Methionine offers a binder a flexible, greasy surface and little to hydrogen-bond with beyond its backbone. This site, on a putative sterol carrier protein from Rhodothalassium salexigens, is rich in methionines and edged with aspartates, so a partner has to deal with oil and negative charge side by side. The structures and binding effects described here are all computed predictions, not measurements.

Target sequence: MSLEDMTNSVREKVSGASLNATVKFDMGDTGVIRLIGGNPPEVDNDDAAADCTIKVAQSDLQDILDGAQDAQTAFMMGKLQVEGDMGAAMQLAGAL

Starting minibinder, 85 residues: SLEEFADAVEEFIDKLKEEFEDFDEEEVEEMLENSDSFYSSVVDDVKEKADDDEDDVEEVIEEIEELVEDFKEKLEEKLDELKNS

Folding the sequences together gives this model.
């Protein structure tokens, strides 16, 4: 699964949502998926500063986007490492 | 608002409870180990967002504490069930 495909999936998932902060998924060498706060949030791949950074393996994020793993369980299992605005992360989890 | 944040925490925990029947022993143990860290992170976020004298900070923290403690009790009960079956 390419970064482009995952970015499009995130964009679809959040198309009906509202976010009031900037949240960044950091998949290491694979790259970044950044959500810029808005209604709906704008989604890009720019590795810039964010209010919240979620460190996650590419395969784990793919499982969440495919519906194979719920985000809340993945977080409690330690698959998501949240740095910064936790409230923004929890709002985003509800949209995925 | 802090009330919207508390609602988000409750919804987060409710989603976890929906998945209880699917958790195995290792998953429950990991969640128990992570529950105190989850609580601390959420409380820190509440305090940071409310440093301008928001009157209901203590009430929101208490609500979150109750939600997390109830969830931990459910996890402990589930763990006992898994170990006894």
């Amino acid at each position: 699964m390419s970064l482009e495909d995952m970015t499009n999936s995130v964009r679809e998932k959040v198309s009906g949502a509202s976010l009031n902060a900037t949240v960044k998924f950091d998949m290491g060498d694979t790259g970044v998926i950044r959500l810029i706060g808005g209604n709906p949030p704008e989604v890009d791949n720019d590795d810039a500063a964010a209010d919240c950074t979620i460190k996650v393996a590419q395969s784990d994020l793919q499982d969440i986007l495919d519906g194979a793993q719920d985000a809340q369980t993945a977080f409690m299992m330690g698959k998501l490492q949240v740095e910064g605005d936790m409230g923004a992360a929890m709002q985003l989890a509800g949209a995925l | 608002s802090l009330e919207e944040f508390a609602d988000a925490v409750e919804e987060f925990i409710d989603k976890l409870k929906e998945e209880f029947e699917d958790f195995d022993e290792e998953e429950v143990e990991e969640m128990l180990e992570n529950s105190d860290s989850f609580y601390s992170s959420v409380v820190d976020d509440v305090k940071e967002k409310a440093d301008d004298d928001e009157d209901d900070v203590e009430e929101v923290i208490e609500e979150i504490e109750e939600l997390v403690e109830d969830f931990k009790e459910k996890l402990e009960e589930k763990l006992d069930e898994l170990k006894n079956s």

The binder's first two helices cover target Phe75, Met76, Met77, Met86 and Met90, with target Asp70 and Asp85 in loops at the edges. Each design is made from, and compared with, the current lead, initially the starting sequence. All replacements are in the binder.

## Design 1: positions 8 and 12

Q: What does p.Ala8Val + p.Phe12Val do in the first helix?

A: Computed binding goes down. Val8 gains contact with target Met90, but Val12 reaches only Gln72, whereas Phe12 also covers Phe75 and Met76. Losing that ring is the likely cost, though the replacements are not separated.

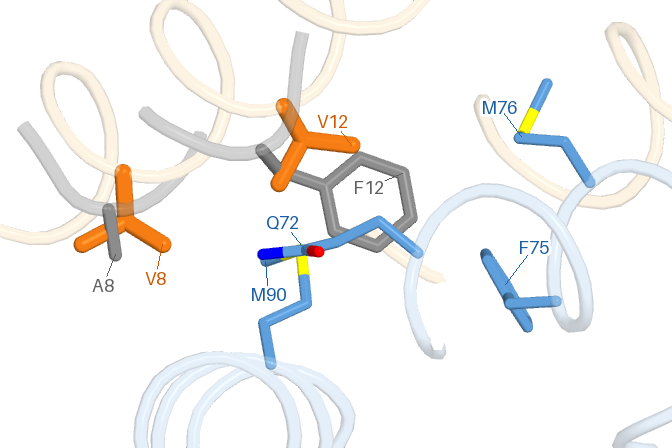
p.Phe12Val + p.Ala8Val beside target Gln72, Phe75, Met76 and Met90, with old side chains gray, new ones orange and target residues blue. Only one of the repeated predictions is pictured each time, with dashes for its possible hydrogen bonds; some don't hold up in repeat predictions, and the text doesn't count them.

## Design 2: positions 38 and 71

Q: How does p.Phe38Arg + p.Phe71Tyr fare?

A: Predicted binding is sharply reduced, and the binder cannot be placed reliably. Phe38, in the second helix, lies against target Phe75, Met76 and Met90; the binder's Phe71, in the third, only grazes Met76. Burying arginine's charge is the more obvious suspect, but either replacement could contribute.

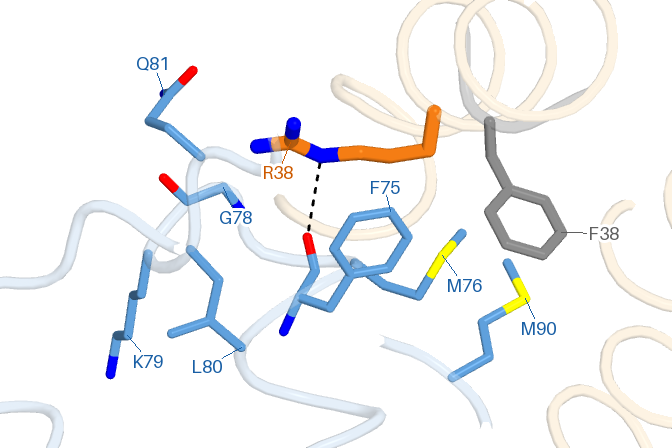
p.Phe38Arg near target Phe75, Met76 and Met90.

## Design 3: position 16

Q: What happens with an aromatic ring, p.Leu16Phe?

A: Predicted binding is essentially unchanged. Phenylalanine meets the same target residues as leucine, Gln72, Thr73 and Met76, so one hydrocarbon seems to stand in for the other.

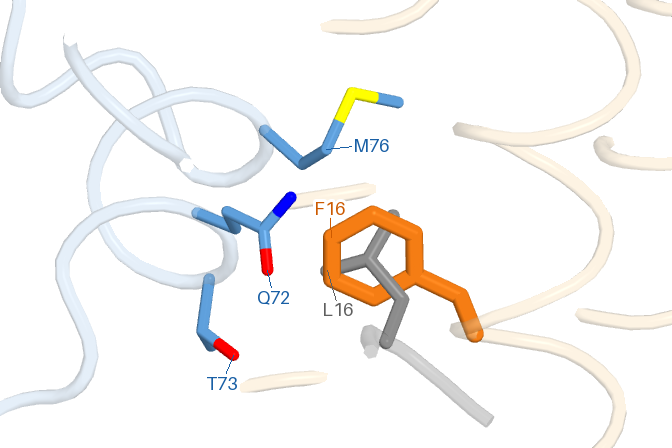
p.Leu16Phe with target Gln72, Thr73 and Met76.

## Design 4: positions 8 and 9

Q: Does shifting bulk through p.Ala8Phe + p.Val9Ala matter?

A: Computed binding stays about level. Phe8 reaches target Met90 and Gln91, and the smaller Ala9 still touches Met90. The added coverage brings no net benefit.

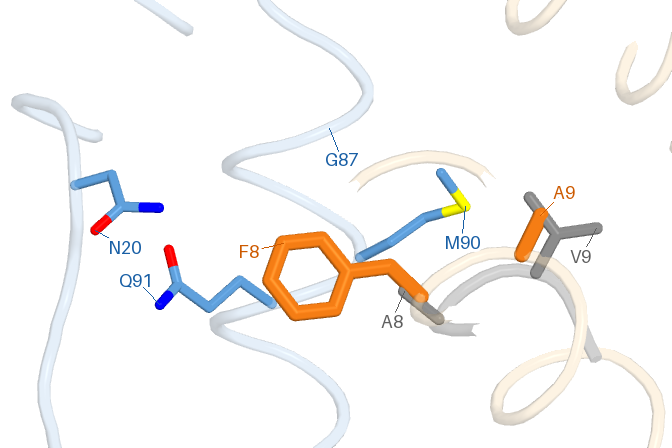
p.Ala8Phe + p.Val9Ala around target Gly87, Met90 and Gln91.

## Design 5: position 27

Q: What follows from p.Glu27Ile, early in the second helix?

A: Predicted binding hardly moves. Isoleucine rests against target Met77 as glutamate does, while binder Met31 loses touch with that methionine. A greasier side chain here apparently adds little overall.

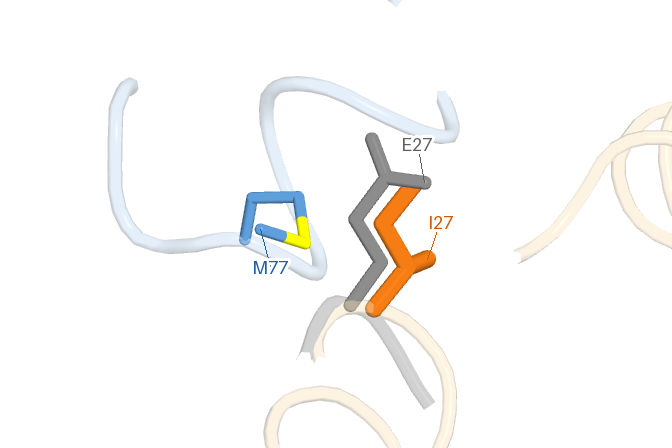
p.Glu27Ile beside target Met77.

## Design 6: position 16

Q: How does the site respond to p.Leu16Tyr?

A: The replacement is predicted to impair binding severely, and no dependable bound arrangement emerges. Since phenylalanine is tolerated, tyrosine's hydroxyl is the probable cause, perhaps because it lacks a partner where leucine meets target Gln72, Thr73 and Met76.

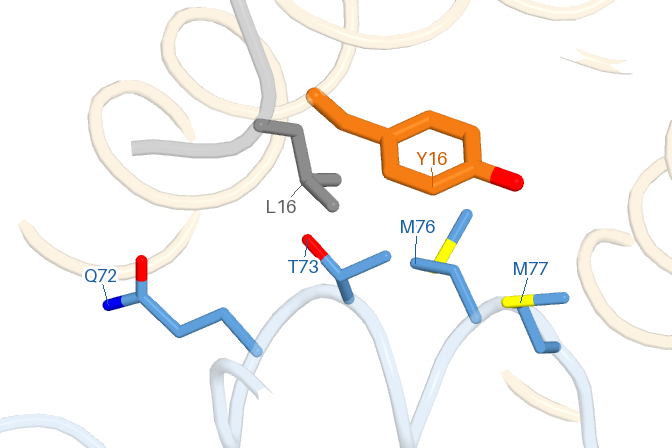
p.Leu16Tyr near target Gln72, Thr73, Met76 and Met77.

## Design 7: position 15

Q: What does p.Lys15His change at the polar edge?

A: Predicted binding remains much the same. Histidine keeps lysine's contacts with target Asp70 and Gln72 and adds hydrogen bonds to both. Such bonds may do little more than replace bonds to water.

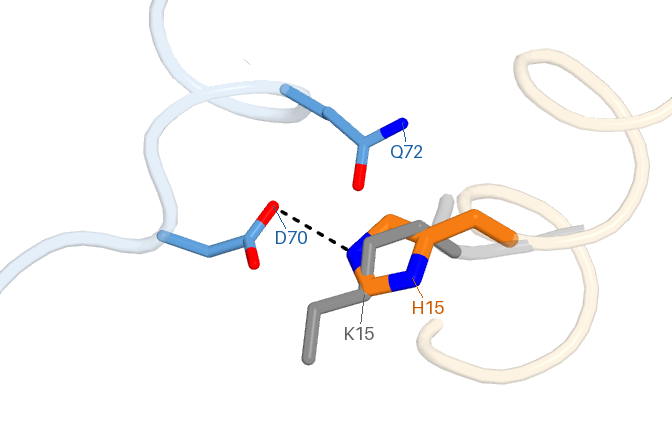
p.Lys15His with target Asp70 and Gln72.

## Design 8: positions 8 and 16

Q: What comes of enlarging both through p.Ala8Leu + p.Leu16Trp?

A: Computed binding holds roughly steady. Leu8 reaches target Met90 and Gln91, while Trp16 trades Thr73 for Phe75 and hydrogen-bonds to the Gln72 backbone. However, binder Val9 loses target Met90 and Phe12 loses Met76, so gains and losses may cancel.

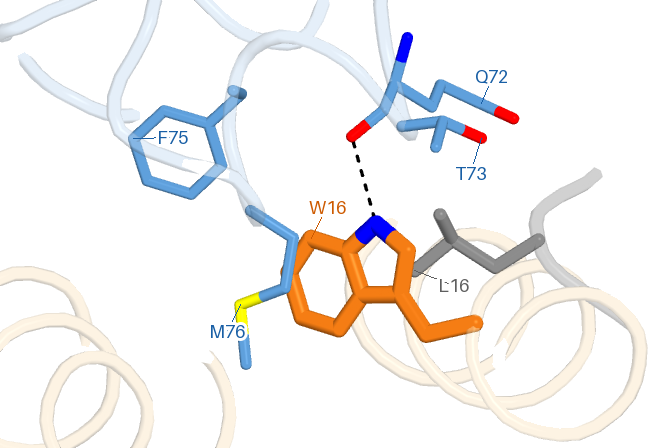
p.Leu16Trp with target Gln72, Thr73, Phe75 and Met76.

## Design 9: position 12

Q: What is the effect of a polar ring, p.Phe12His?

A: It is predicted to diminish binding. Histidine keeps target Gln72 and Phe75 but swaps Met76 for Met90. Together with the valine design, this suggests that the position favors both size and nonpolar character.

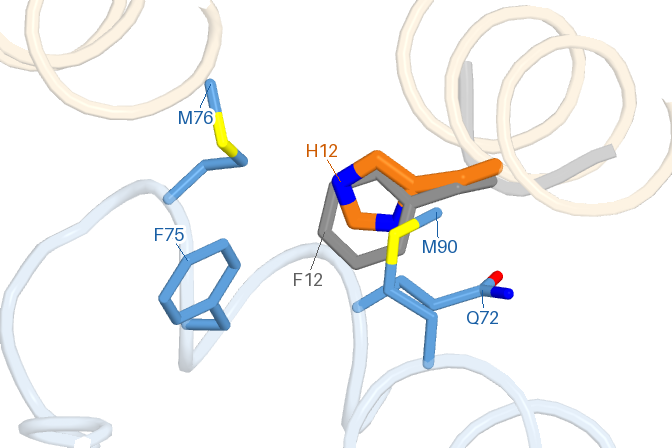
p.Phe12His among target Gln72, Phe75, Met76 and Met90.

## Design 10: position 34

Q: How does p.Asn34Leu play out beside the methionines?

A: Computed binding goes down steeply, leaving the binder's placement uncertain. Asn34 hydrogen-bonds to the backbone of target Met76, which leucine's side chain cannot do. That bond plausibly fixes the second helix on an otherwise slippery surface.

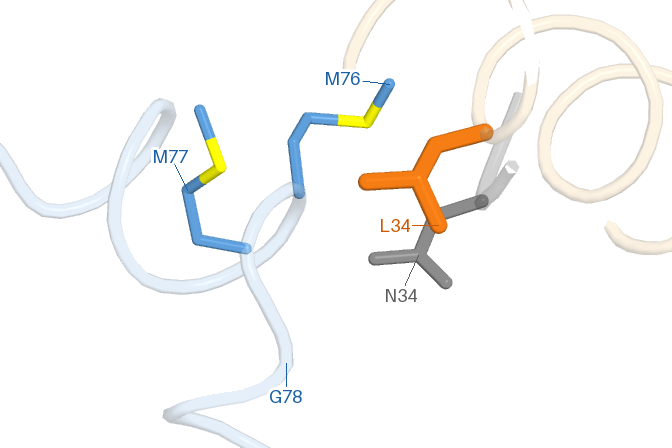
p.Asn34Leu near target Met76, Met77 and Gly78.

## Design 11: positions 41 and 45

Q: What does p.Ser41Lys + p.Asp45Tyr do farther along the second helix?

A: The pair is predicted to boost binding, and this design becomes the current lead. Lys41 lies along target Met86, which serine only brushes. Asp45 sits near the like charge of target Asp85; Tyr45 instead hydrogen-bonds to it and covers Met86 and Gly87. Asp45's bond to the Gly87 backbone goes, as does binder Lys49's salt bridge to Asp85. Better coverage or less repulsion could explain the gain.

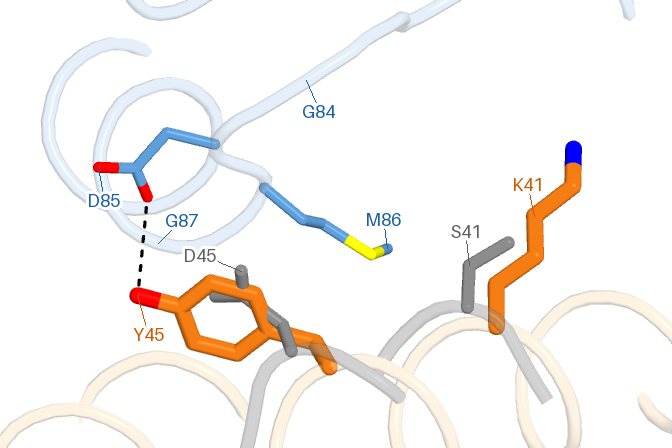
p.Asp45Tyr + p.Ser41Lys beside target Asp85, Met86 and Gly87.

## Design 12: position 16

Q: Does moving the side chain's branch point, p.Leu16Ile, make a difference?

A: Predicted binding is improved, and Ile16 joins the current lead. It keeps target Gln72 and Met76 but leaves Thr73. Binder Asn34 and Phe71 now nestle against Met76, and Lys41 hydrogen-bonds to the backbone of target Val82, though Tyr45 loses Asp85. The benefit may come from the whole interface settling differently.

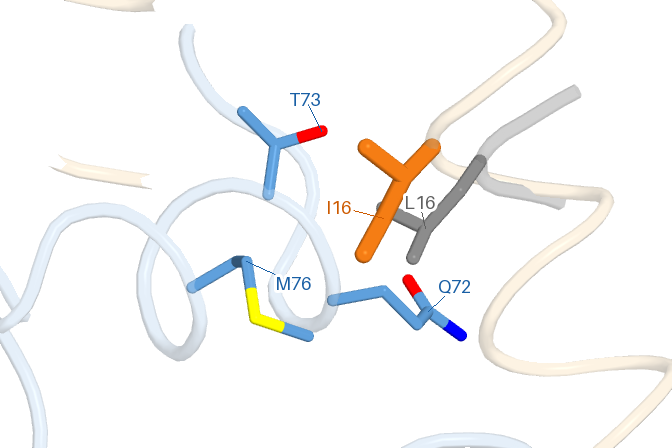
p.Leu16Ile with target Gln72, Thr73 and Met76.

## Design 13: position 16

Q: What happens with p.Ile16His?

A: Predicted binding is greatly reduced. Histidine retains target Gln72 and Met76 and hydrogen-bonds to the Gln72 and Thr73 backbones and the Thr73 side chain, so the contacts alone do not explain the drop. As with tyrosine, burying a polar group may cost too much.

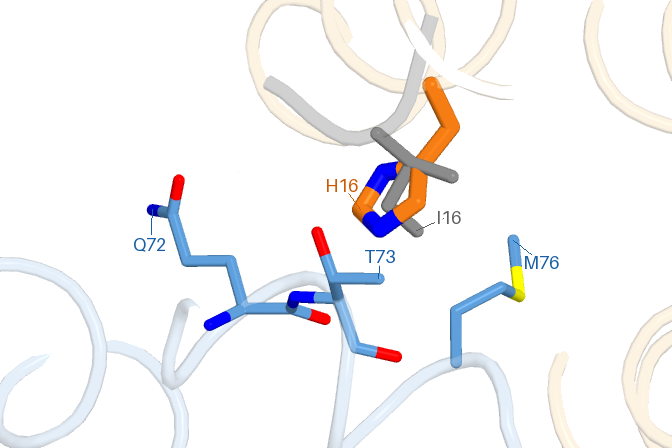
p.Ile16His with target Gln72, Thr73 and Met76.

## Design 14: position 45

Q: What does the reversion p.Tyr45Asp do?

A: Computed binding is about the same. Aspartate again sits near target Asp85, but keeps Met86, regains the Gly87 backbone bond and sees binder Lys49's salt bridge return. This hints that Lys41 matters more in the earlier pair, although Ile16 has since altered the setting. The current lead keeps Tyr45.

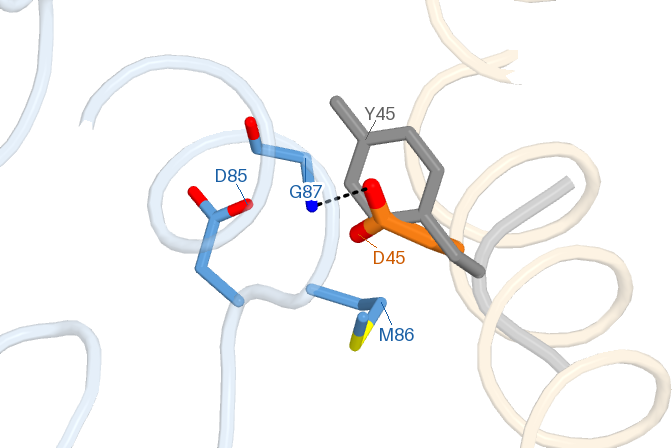
p.Tyr45Asp beside target Asp85, Met86 and Gly87.

## Design 15: position 19

Q: How does the shorter, neutral side chain of p.Glu19Asn fare?

A: Computed binding goes up, making this the current lead. Glu19 holds a negative charge close to target Asp70, whereas asparagine hydrogen-bonds to it. Turning a repulsion into an attraction is the likely reason.

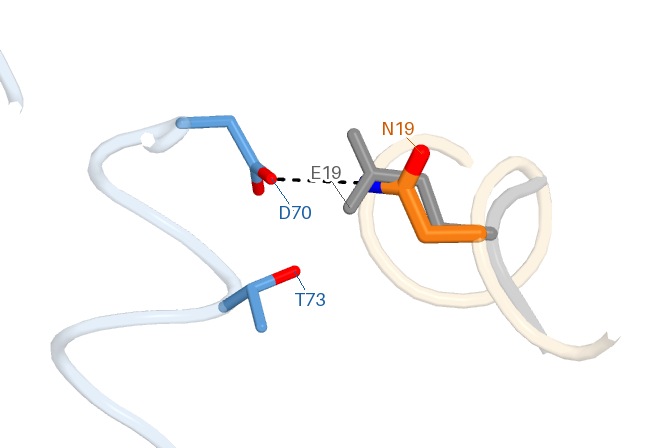
p.Glu19Asn with target Asp70 and Thr73.

## Design 16: position 38

Q: What is the result of p.Phe38Leu?

A: It is predicted to impair binding. Leucine keeps target Phe75 and Met76 but misses Met86 and Met90, which phenylalanine also reaches in the current lead. Being nonpolar seems insufficient without the ring's span.

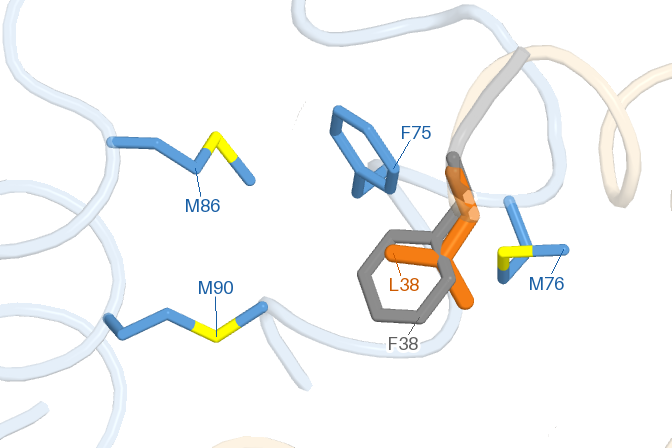
p.Phe38Leu among target Phe75, Met76, Met86 and Met90.

## Design 17: position 49

Q: Does shortening the side chain with p.Lys49Ser matter?

A: Predicted binding is effectively unchanged. In the current lead, Lys49 only skims target Asp85, and serine makes no lasting contact, so there is apparently little to lose.

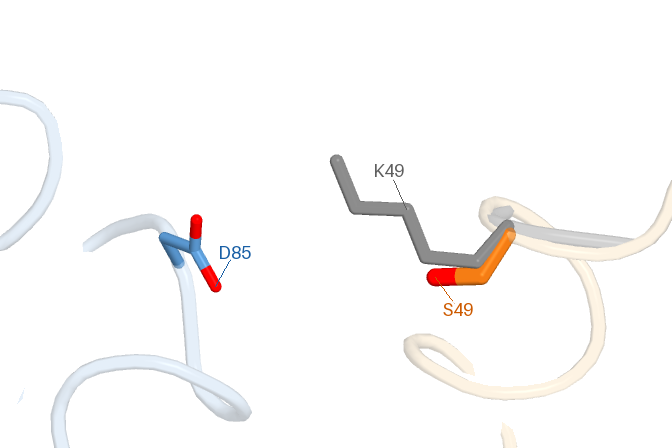
p.Lys49Ser near target Asp85.

## Design 18: positions 5 and 31

Q: What follows from p.Phe5Leu + p.Met31Ala?

A: Together they are predicted to diminish binding strongly. Leu5 keeps target Met90 but loses Gly87. Ala31 scarcely reaches Met76, whereas Met31 lies against both Met76 and Met77. Binder Val42 and Tyr45 also lose target Met86. Thinner nonpolar coverage probably explains the drop, though neither replacement can be singled out.

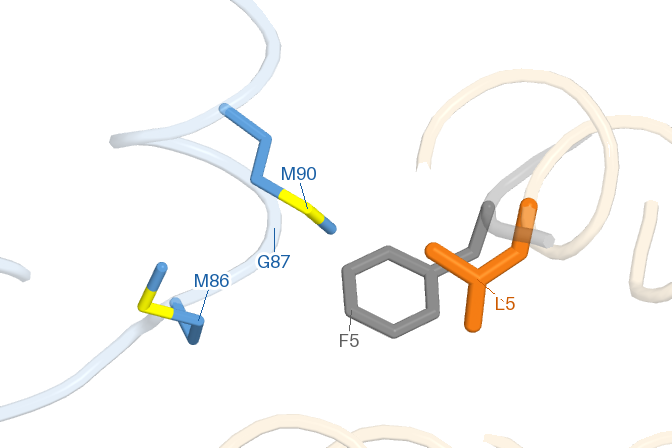
p.Phe5Leu with target Met86, Gly87 and Met90.

## Design 19: positions 8 and 42

Q: How does p.Ala8Tyr + p.Val42Ile fare?

A: Predicted binding is reduced. Tyr8 makes only glancing contact with target Met90 and Gln91, while Ile42 keeps valine's contact with Met86 and adds Met90. These contacts do not account for the decline.

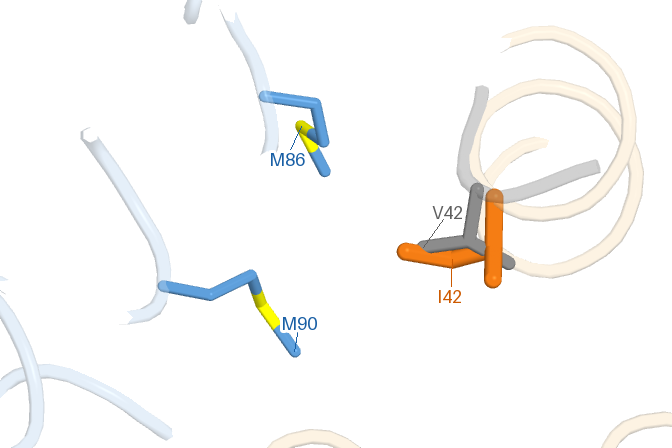
p.Val42Ile beside target Met86 and Met90.

## The resulting binder

Design 15 is the best overall, carrying p.Leu16Ile + p.Glu19Asn + p.Ser41Lys + p.Asp45Tyr. Its predicted binding is far better than that of the starting sequence, and its interface is modelled with confidence.

Final sequence: SLEEFADAVEEFIDKIKENFEDFDEEEVEEMLENSDSFYSKVVDYVKEKADDDEDDVEEVIEEIEELVEDFKEKLEEKLDELKNS

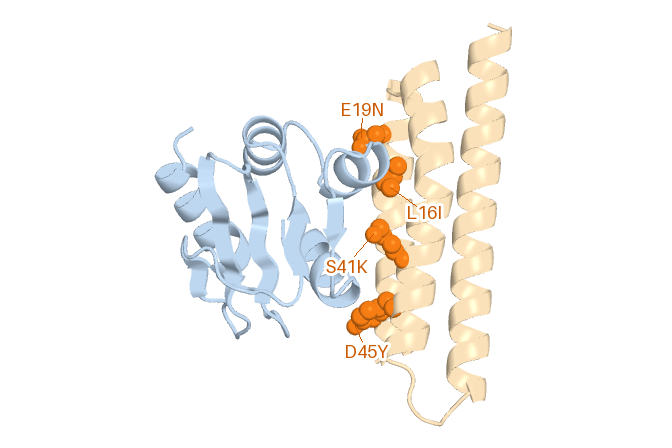
The final complex, target pale blue and binder pale orange, with side chains that differ from the start as orange spheres.

## What this target wants

The predictions favor large nonpolar rings at binder positions 12 and 38, covering target Phe75 and the surrounding methionines. Phe5 and Met31 look worth keeping, although they are only tested together. Position 16 favors a nonpolar side chain against target Gln72 and Met76, with isoleucine the best of those tried.

The favored polar residues have specific partners: binder Asn34 with the target's Met76 backbone, Asn19 with Asp70, and probably Lys41, which lies along Met86 and bonds to the Val82 backbone. Positions 15, 27, 45 and 49 tolerate the alternatives tried.

The predictions argue against shrinking the central rings, placing histidine at 12 or 16 or tyrosine at 16, trading Asn34 for leucine, and leaving an acid at 19. Charge at 38 is suspect too, and no design with extra bulk at 8 comes out ahead.